Designing a minibinder for bacterial holo-[acyl-carrier-protein] synthase

How can a small helical protein grip a surface made mostly of beta strands? This site on holo-[acyl-carrier-protein] synthase mixes greasy side chains with polar groups that must give up water when covered.

Target sequence: MTNIGIDLVKISRIQHAVERWGDRFLKRVFSSQEIDYCYQKKGRAIYASLAARFAAKEAFIKAVSEHVQEPVSWKDCEIGILEGGKPTLLVSECFRKQLFDANLQVSLSHDGDYAIALVFLNIQSHK

Starting binder, 64 residues: VPDDDTPAAREGRARIERLLREYVPDADEEQIRGIAGLVAGHFPSAERAVAVVRRLLEKLRAQR

Modelled complex:
């Protein structure tokens, strides 16, 4: 069984949030590793990268919320980078236990003013 | 919000639905329609919306 989460985030809205709230916004939503990675980029690419990760966190929440016992927040997943630049989902310990039989995949991109992310939750059945 | 009642918007949704079903043949139909509507509604043309979905799915296929 595969469940799908999707989200689209306007890049300019993330930029405005950073300009208005700075570190308060960044640290509420993103890990230090995510912030460090995104800020190695230049100009608009910083905000596109942040927006894509925000969309991925929202997509993750949508994909898993019916399969877990607690409300899911932005910091319950972190978008990591594997060798070759591939994104991966790093899930908080609480939800990792509840999703231990699941496979999670993430894809993110941006186009124009929008960042887009898809999260696939594959739940293994023992039938 | 773009007008989602145009022939181009309906065609875009249908193409996105087909792409998603090809990637996940057992996907829930209501979920597929919801995703297609969301993506198609955010882009000015069917070609852009379809291209974005194709790119996302191609990245996922490479991870399998």
């Amino acid at each position: 069984m595969t469940n799908i989460g999707i989200d689209l985030v306007k890049i300019s809205r993330i930029q405005h949030a950073v300009e208005r709230w700075g570190d308060r916004f960044l640290k509420r939503v993103f890990s230090s590793q995510e912030i460090d990675y995104c800020y190695q980029k230049k100009g608009r690419a910083i905000y596109a990268s942040l927006a894509a990760r925000f969309a991925a966190k929202e997509a993750f929440i949508k994909a898993v919320s019916e399969h877990v016992q607690e409300p899911v927040s932005w910091k319950d997943c972190e978008i990591g980078i594997l060798e070759g630049g591939k994104p991966t989902l790093l899930v908080s310990e609480c939800f990792r236990k509840q999703l231990f039989d699941a496979n999670l995949q993430v894809s993110l991109s941006h186009d124009g003013d929008y960042a887009i992310a898809l999260v696939f939750l594959n739940i293994q059945s023992h039938k | 919000v773009p007008d989602d009642d145009t022939p181009a918007a309906r065609e875009g949704r249908a193409r996105i639905e087909r792409l998603l079903r090809e990637y996940v043949p057992d996907a829930d139909e209501e979920q597929i329609r919801g995703i297609a509507g969301l993506v198609a509604g955010h882009f000015p043309s069917a070609e852009r919306a379809v291209a974005v979905v194709r790119r996302l799915l191609e990245k996922l296929r490479a991870q399998r």

All structures and binding effects here come from computation, not experiment. Each variant is compared with its parent, the best design so far, and changes are always in the binder.

Is there any binding penalty from H to L at position 42 with L to V at 56? H42 rests on target L8 and Y114, and L56 on S107, L108, S109, I116 and L118. Yes, a large predicted penalty. No reliable complex emerges, so contacts cannot explain it, though shortening the central leucine is a plausible cause.

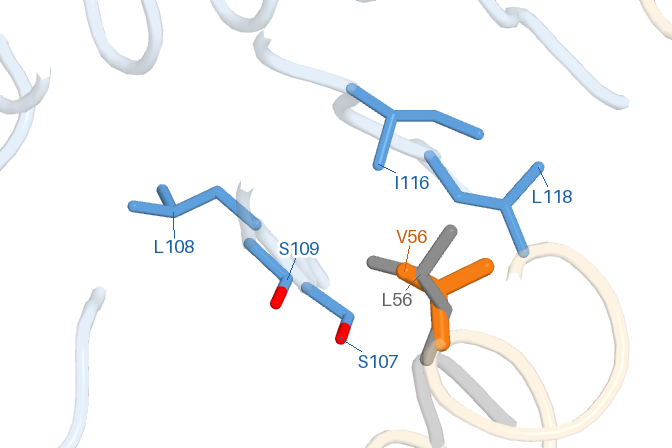
L to V at 56 near target S107, I116 and L118, with the old side chain gray, the new orange and the target blue. Each close-up shows one of several predicted models, with close polar atoms joined by dashes; a bond that most other predictions lack is treated as absent in the text.

What would you expect from L to A at 38, L to M at 60 and Q to K at 63? L38 touches target L8, L60 covers Q105 through S107 and F120, and Q63 hydrogen-bonds to the V106 backbone. Expect roughly unchanged binding, so the parent stays. A38 and K63 only graze the target, while flexible M60 adds L118 and a backbone hydrogen bond to Q105, perhaps compensating.

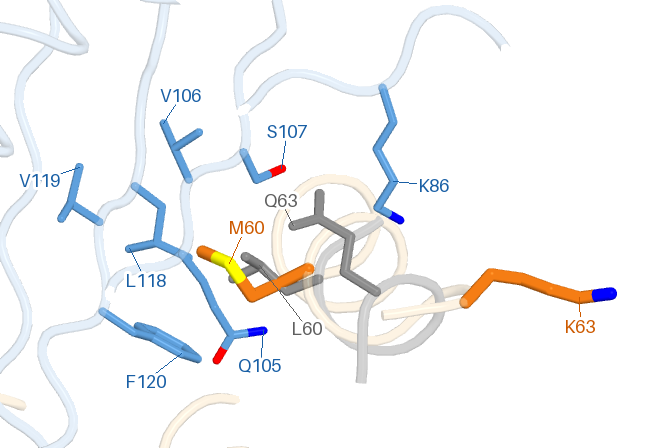
L to M at 60 and Q to K at 63 near target K86, Q105 and F120.

What do Q to L at 31 and V to I at 39 do to binding? In the second helix, Q31 hydrogen-bonds to target N3 and the I4 backbone, and V39 skims I6 and L8. They are predicted to weaken it. L31 lies against I4 without those bonds, and I39 meets I6 and I116. Either the lost bonds or the added bulk could be responsible.

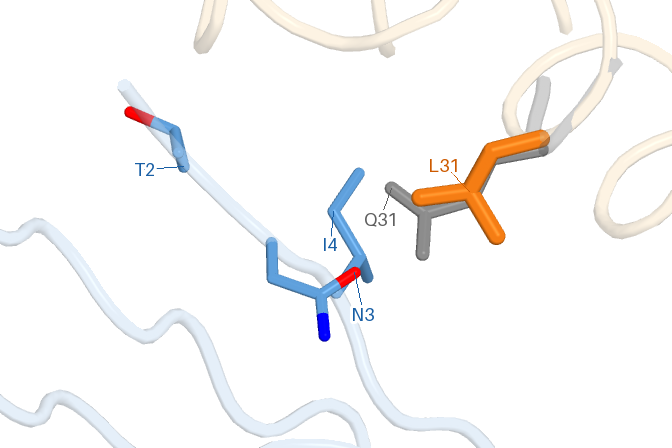
Q to L at 31 beside target T2, N3 and I4.

Do L to Y at 38 and F to M at 43 weaken or strengthen the association? Both old residues touch target L8, and F43, in a loop, also meets D111 and I116. They strengthen it in the model, making this the new parent. Y38 spans I6, D7 and L8, hydrogen-bonding to D7 and the L8 backbone, while M43 trades I116 for Y114. Tyrosine's ring and hydroxyl seem suited to this mixed patch, though the changes share the credit.

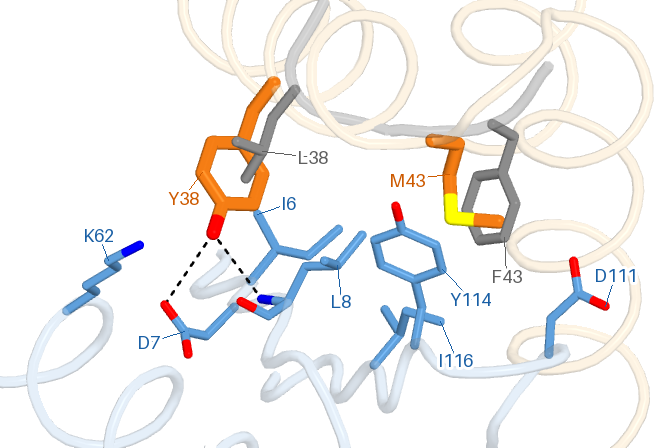
L to Y at 38 and F to M at 43 near target D7, L8 and Y114.

Is there a penalty for D to G at 26 with Q to A at 31? Loop residue D26 brushes target M1 and T2, and Q31 bonds to N3 and I4. Yes, binding is predicted to fall. Neither replacement keeps a lasting contact. Alanine is probably too short to cover I4, and glycine may loosen the loop.

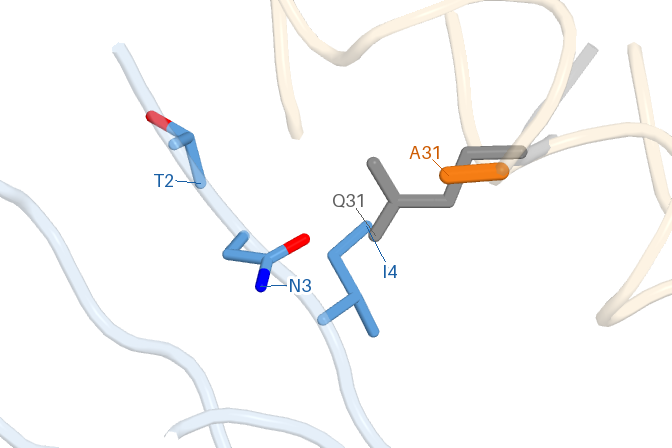
Q to A at 31 beside target N3 and I4.

What would you expect from D to H at 26 and Q to D at 63? D26 lies at the target's amino terminus, and Q63 now leans on target K86. Expect weaker binding. H26 loses touch, while D63 forms a salt bridge with K86. An exposed ion pair may earn little in water, but the contacts leave the decline unexplained.

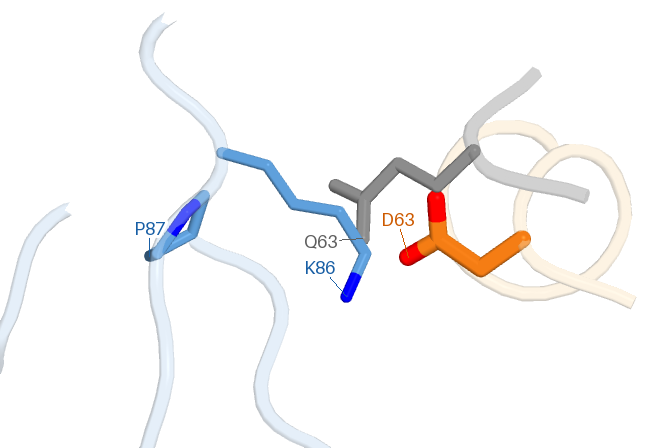
Q to D at 63 near target K86 and P87.

What do V to A at 24, D to S at 28 and Q to L at 31 do? Loop residue V24 touches target T2 and F120, D28 has no regular partner, and Q31 bonds to N3 and I4. They strengthen predicted binding and are carried forward. A24 keeps F120, S28 stays clear, and L31 sits against N3 and I4. Leucine at 31 also appeared in a weaker variant, so its value may depend on the accompanying changes.

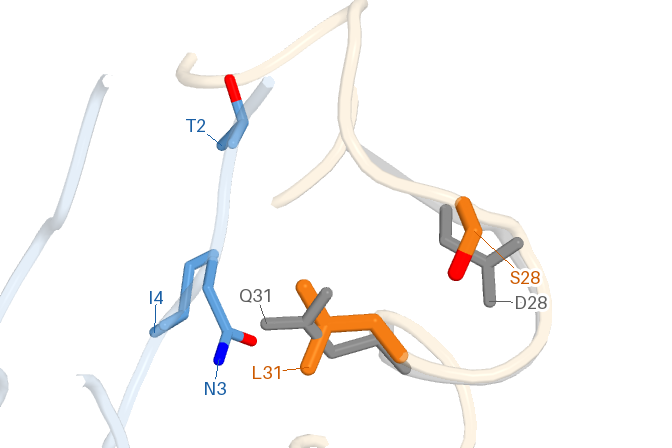
Q to L at 31 and D to S at 28 near target N3 and I4.

Do L to M at 20, L to K at 31 and L to E at 56 weaken or strengthen the association? L20 has no lasting contact, L31 covers target N3 and I4, and L56 spans S107 through S109 and I116. They are predicted to weaken it. M20 reaches I4, but K31 hardly meets the target. E56 hydrogen-bonds to S107, S109 and the L108 backbone, which may not repay burying a charge against I116 and L118.

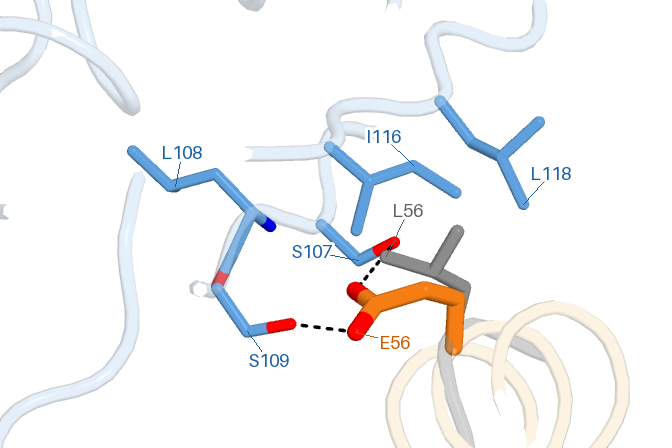
L to E at 56 among target S107, S109, I116 and L118.

Is there a penalty for L to V at 31, L to F at 60 and A to V at 62? L31 touches target N3 and I4, L60 covers Q105 through S107, and A62 grazes K86. Yes, the model shows one. V31 loses N3, V62 gains nothing, and F60 adds L118 and F120. Valine may be too short at 31, or the rigid ring may fit awkwardly despite its extra contacts.

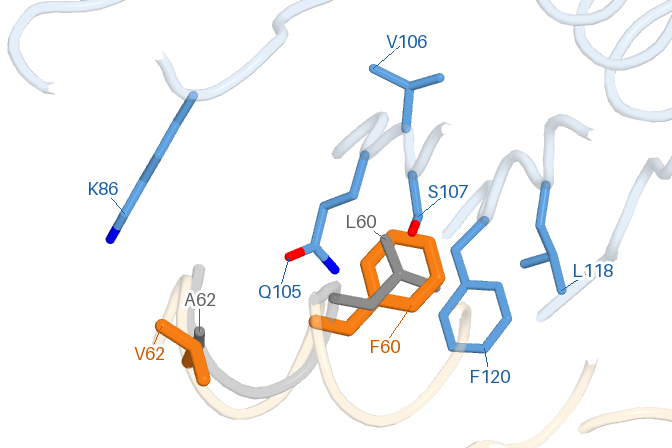
L to F at 60 and A to V at 62 near target K86, L118 and F120.

What would you expect from L to Y at 57, L to F at 60 and Q to E at 63? Along the third helix, L57 skims target L118, L60 covers Q105 through S107, and Q63 bonds to the V106 backbone. Expect much weaker binding. The model finds no dependable arrangement, so crowding by two rings is only a guess.

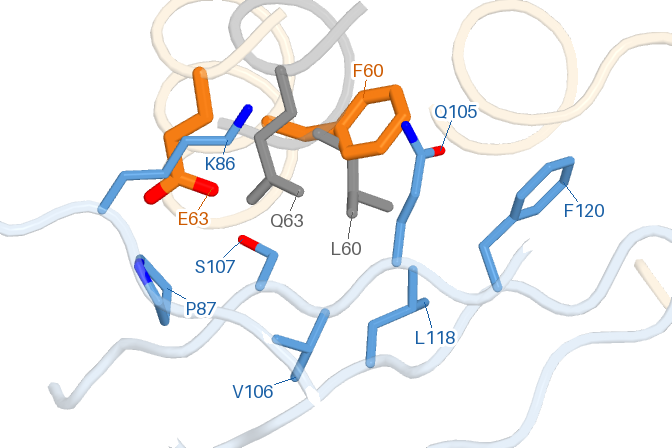
L to F at 60 and Q to E at 63 near target K86, V106 and F120.

What do M to R at 43, V to E at 52 and L to N at 60 do? M43 touches target L8, D111 and Y114, V52 meets I116, and L60 lies over Q105 through S107. They sharply weaken predicted binding, leaving no trustworthy structure to inspect. Replacing nonpolar side chains with charged or polar ones probably makes the face costly to bury.

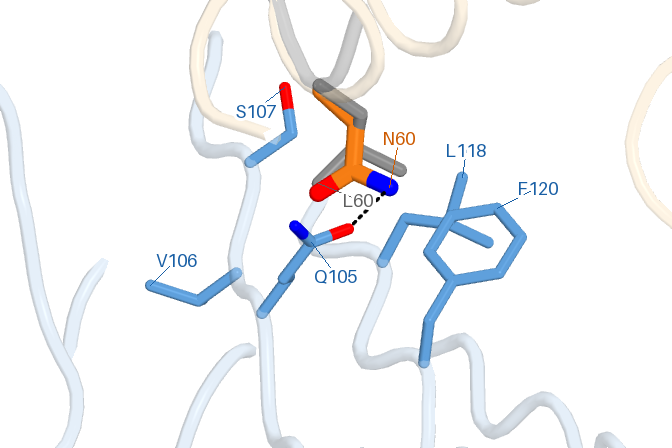
L to N at 60 near target Q105, V106 and S107.

Do L to A at 20, L to E at 56 and A to M at 62 weaken or strengthen the association? L20 stands clear of the target, L56 spans its S107 through S109 and I116, and A62 brushes K86. They greatly weaken it in the model. E56 again bonds to both serines, while A20 and M62 hold no contact. Buried charge is again suspect, and trimming L20 may also loosen the binder's fold.

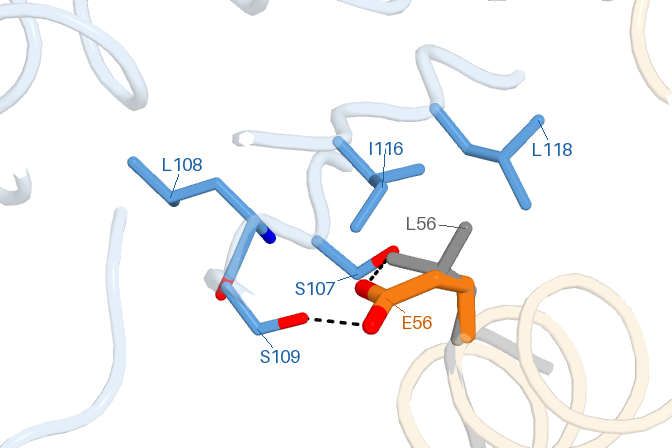
L to E at 56 beside target S107, S109 and I116.

Is there a penalty for M to F at 43, R to E at 48 and K to E at 59? M43 meets target L8, D111 and Y114, R48 forms a salt bridge with D111, and K59 bonds to the L108 backbone. Yes, a penalty is predicted. F43 keeps only L8, and both polar links vanish. Glutamate likely repels D111 and cannot donate a hydrogen bond as lysine does.

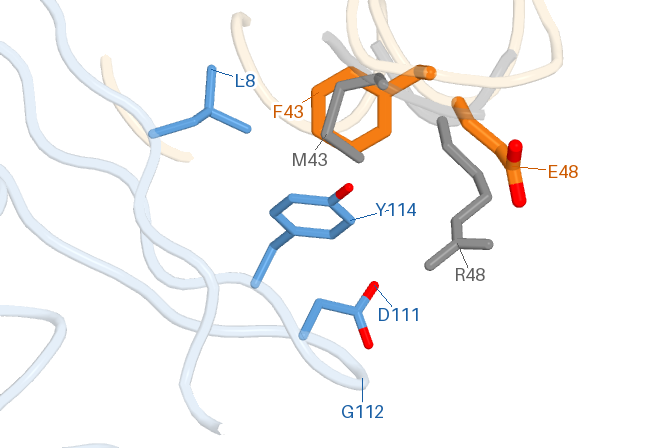
M to F at 43 and R to E at 48 near target L8, D111 and Y114.

What would you expect from T to S at 6, Y to F at 23 and A to V at 40? Only Y23, in the first helix, engages the target, touching F120 and hydrogen-bonding to Q105. Expect stronger binding, which makes this the parent. F23 keeps F120 without the bond, and S6 and V40 stay off the interface. The hydroxyl seems dispensable, but contacts do not explain the gain.

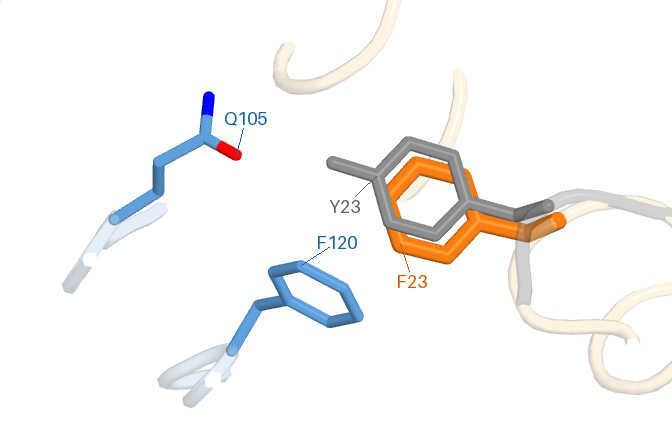
Y to F at 23 beside target Q105 and F120.

What do L to I at 20 and Y to I at 38 do? L20 now grazes target I4, and Y38 covers I6 through L8 with its hydrogen bonds. They weaken predicted binding greatly. I20 still grazes I4, but I38 only skims I6 and L8. Losing tyrosine's reach and hydroxyl is the likely cost, consistent with the gain when it arrived.

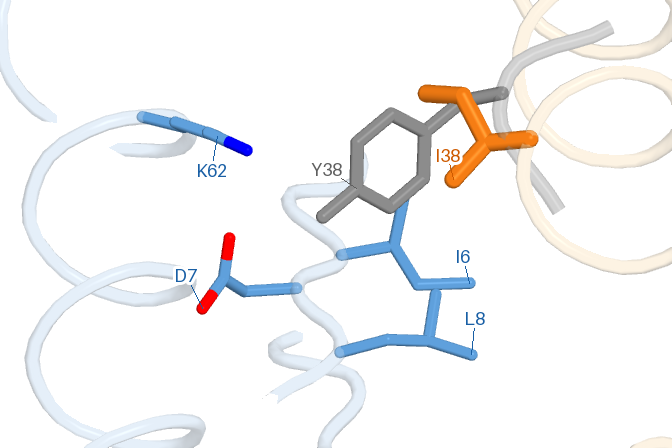
Y to I at 38 near target I6, D7 and L8.

Do F to I at 23, I to M at 35 and L to E at 57 weaken or strengthen the association? F23 touches target F120, I35 covers I4 and I6, and L57 brushes L118. They are predicted to weaken it severely. I23 and M35 keep those partners, while E57 loses contact. The contacts explain little, though a charge near greasy L118 may be unfavorable.

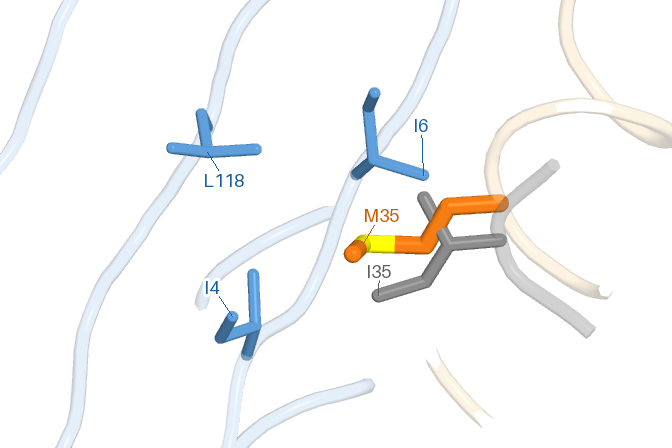
I to M at 35 near target I4, I6 and L118.

The best design combines Y38 and M43, then A24, S28 and L31, then S6, F23 and V40. It is predicted to bind far better than the start, with a confidently modelled interface.

Final binder: VPDDDSPAAREGRARIERLLREFAPDASEELIRGIAGYVVGHMPSAERAVAVVRRLLEKLRAQR

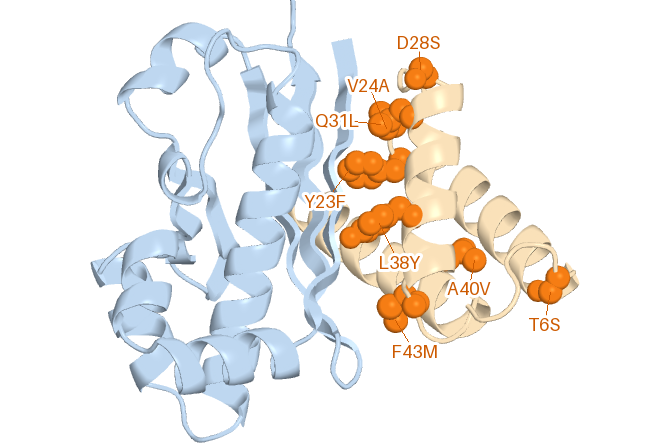
The final complex, with the target pale blue, the binder pale orange and side chains that differ from the start as orange spheres.

What does this target want? The predictions favor nonpolar cover for its strands: binder L31, I35 and V39 over target I4 and I6, M43 against L8 and Y114, F23 on F120, V52 and L56 over I116, and leucine or perhaps methionine at 60 over Q105 through S107. They favor tyrosine at 38, bonding to target D7 and the L8 backbone, and positive side chains at 48 and 59, facing D111 and the L108 backbone. They disfavor charges at 31, 52, 56 and 57, short side chains at 31 and 56, isoleucine at 38, and a ring or small amide at 60. Since every variant combines changes, each of these preferences remains an inference.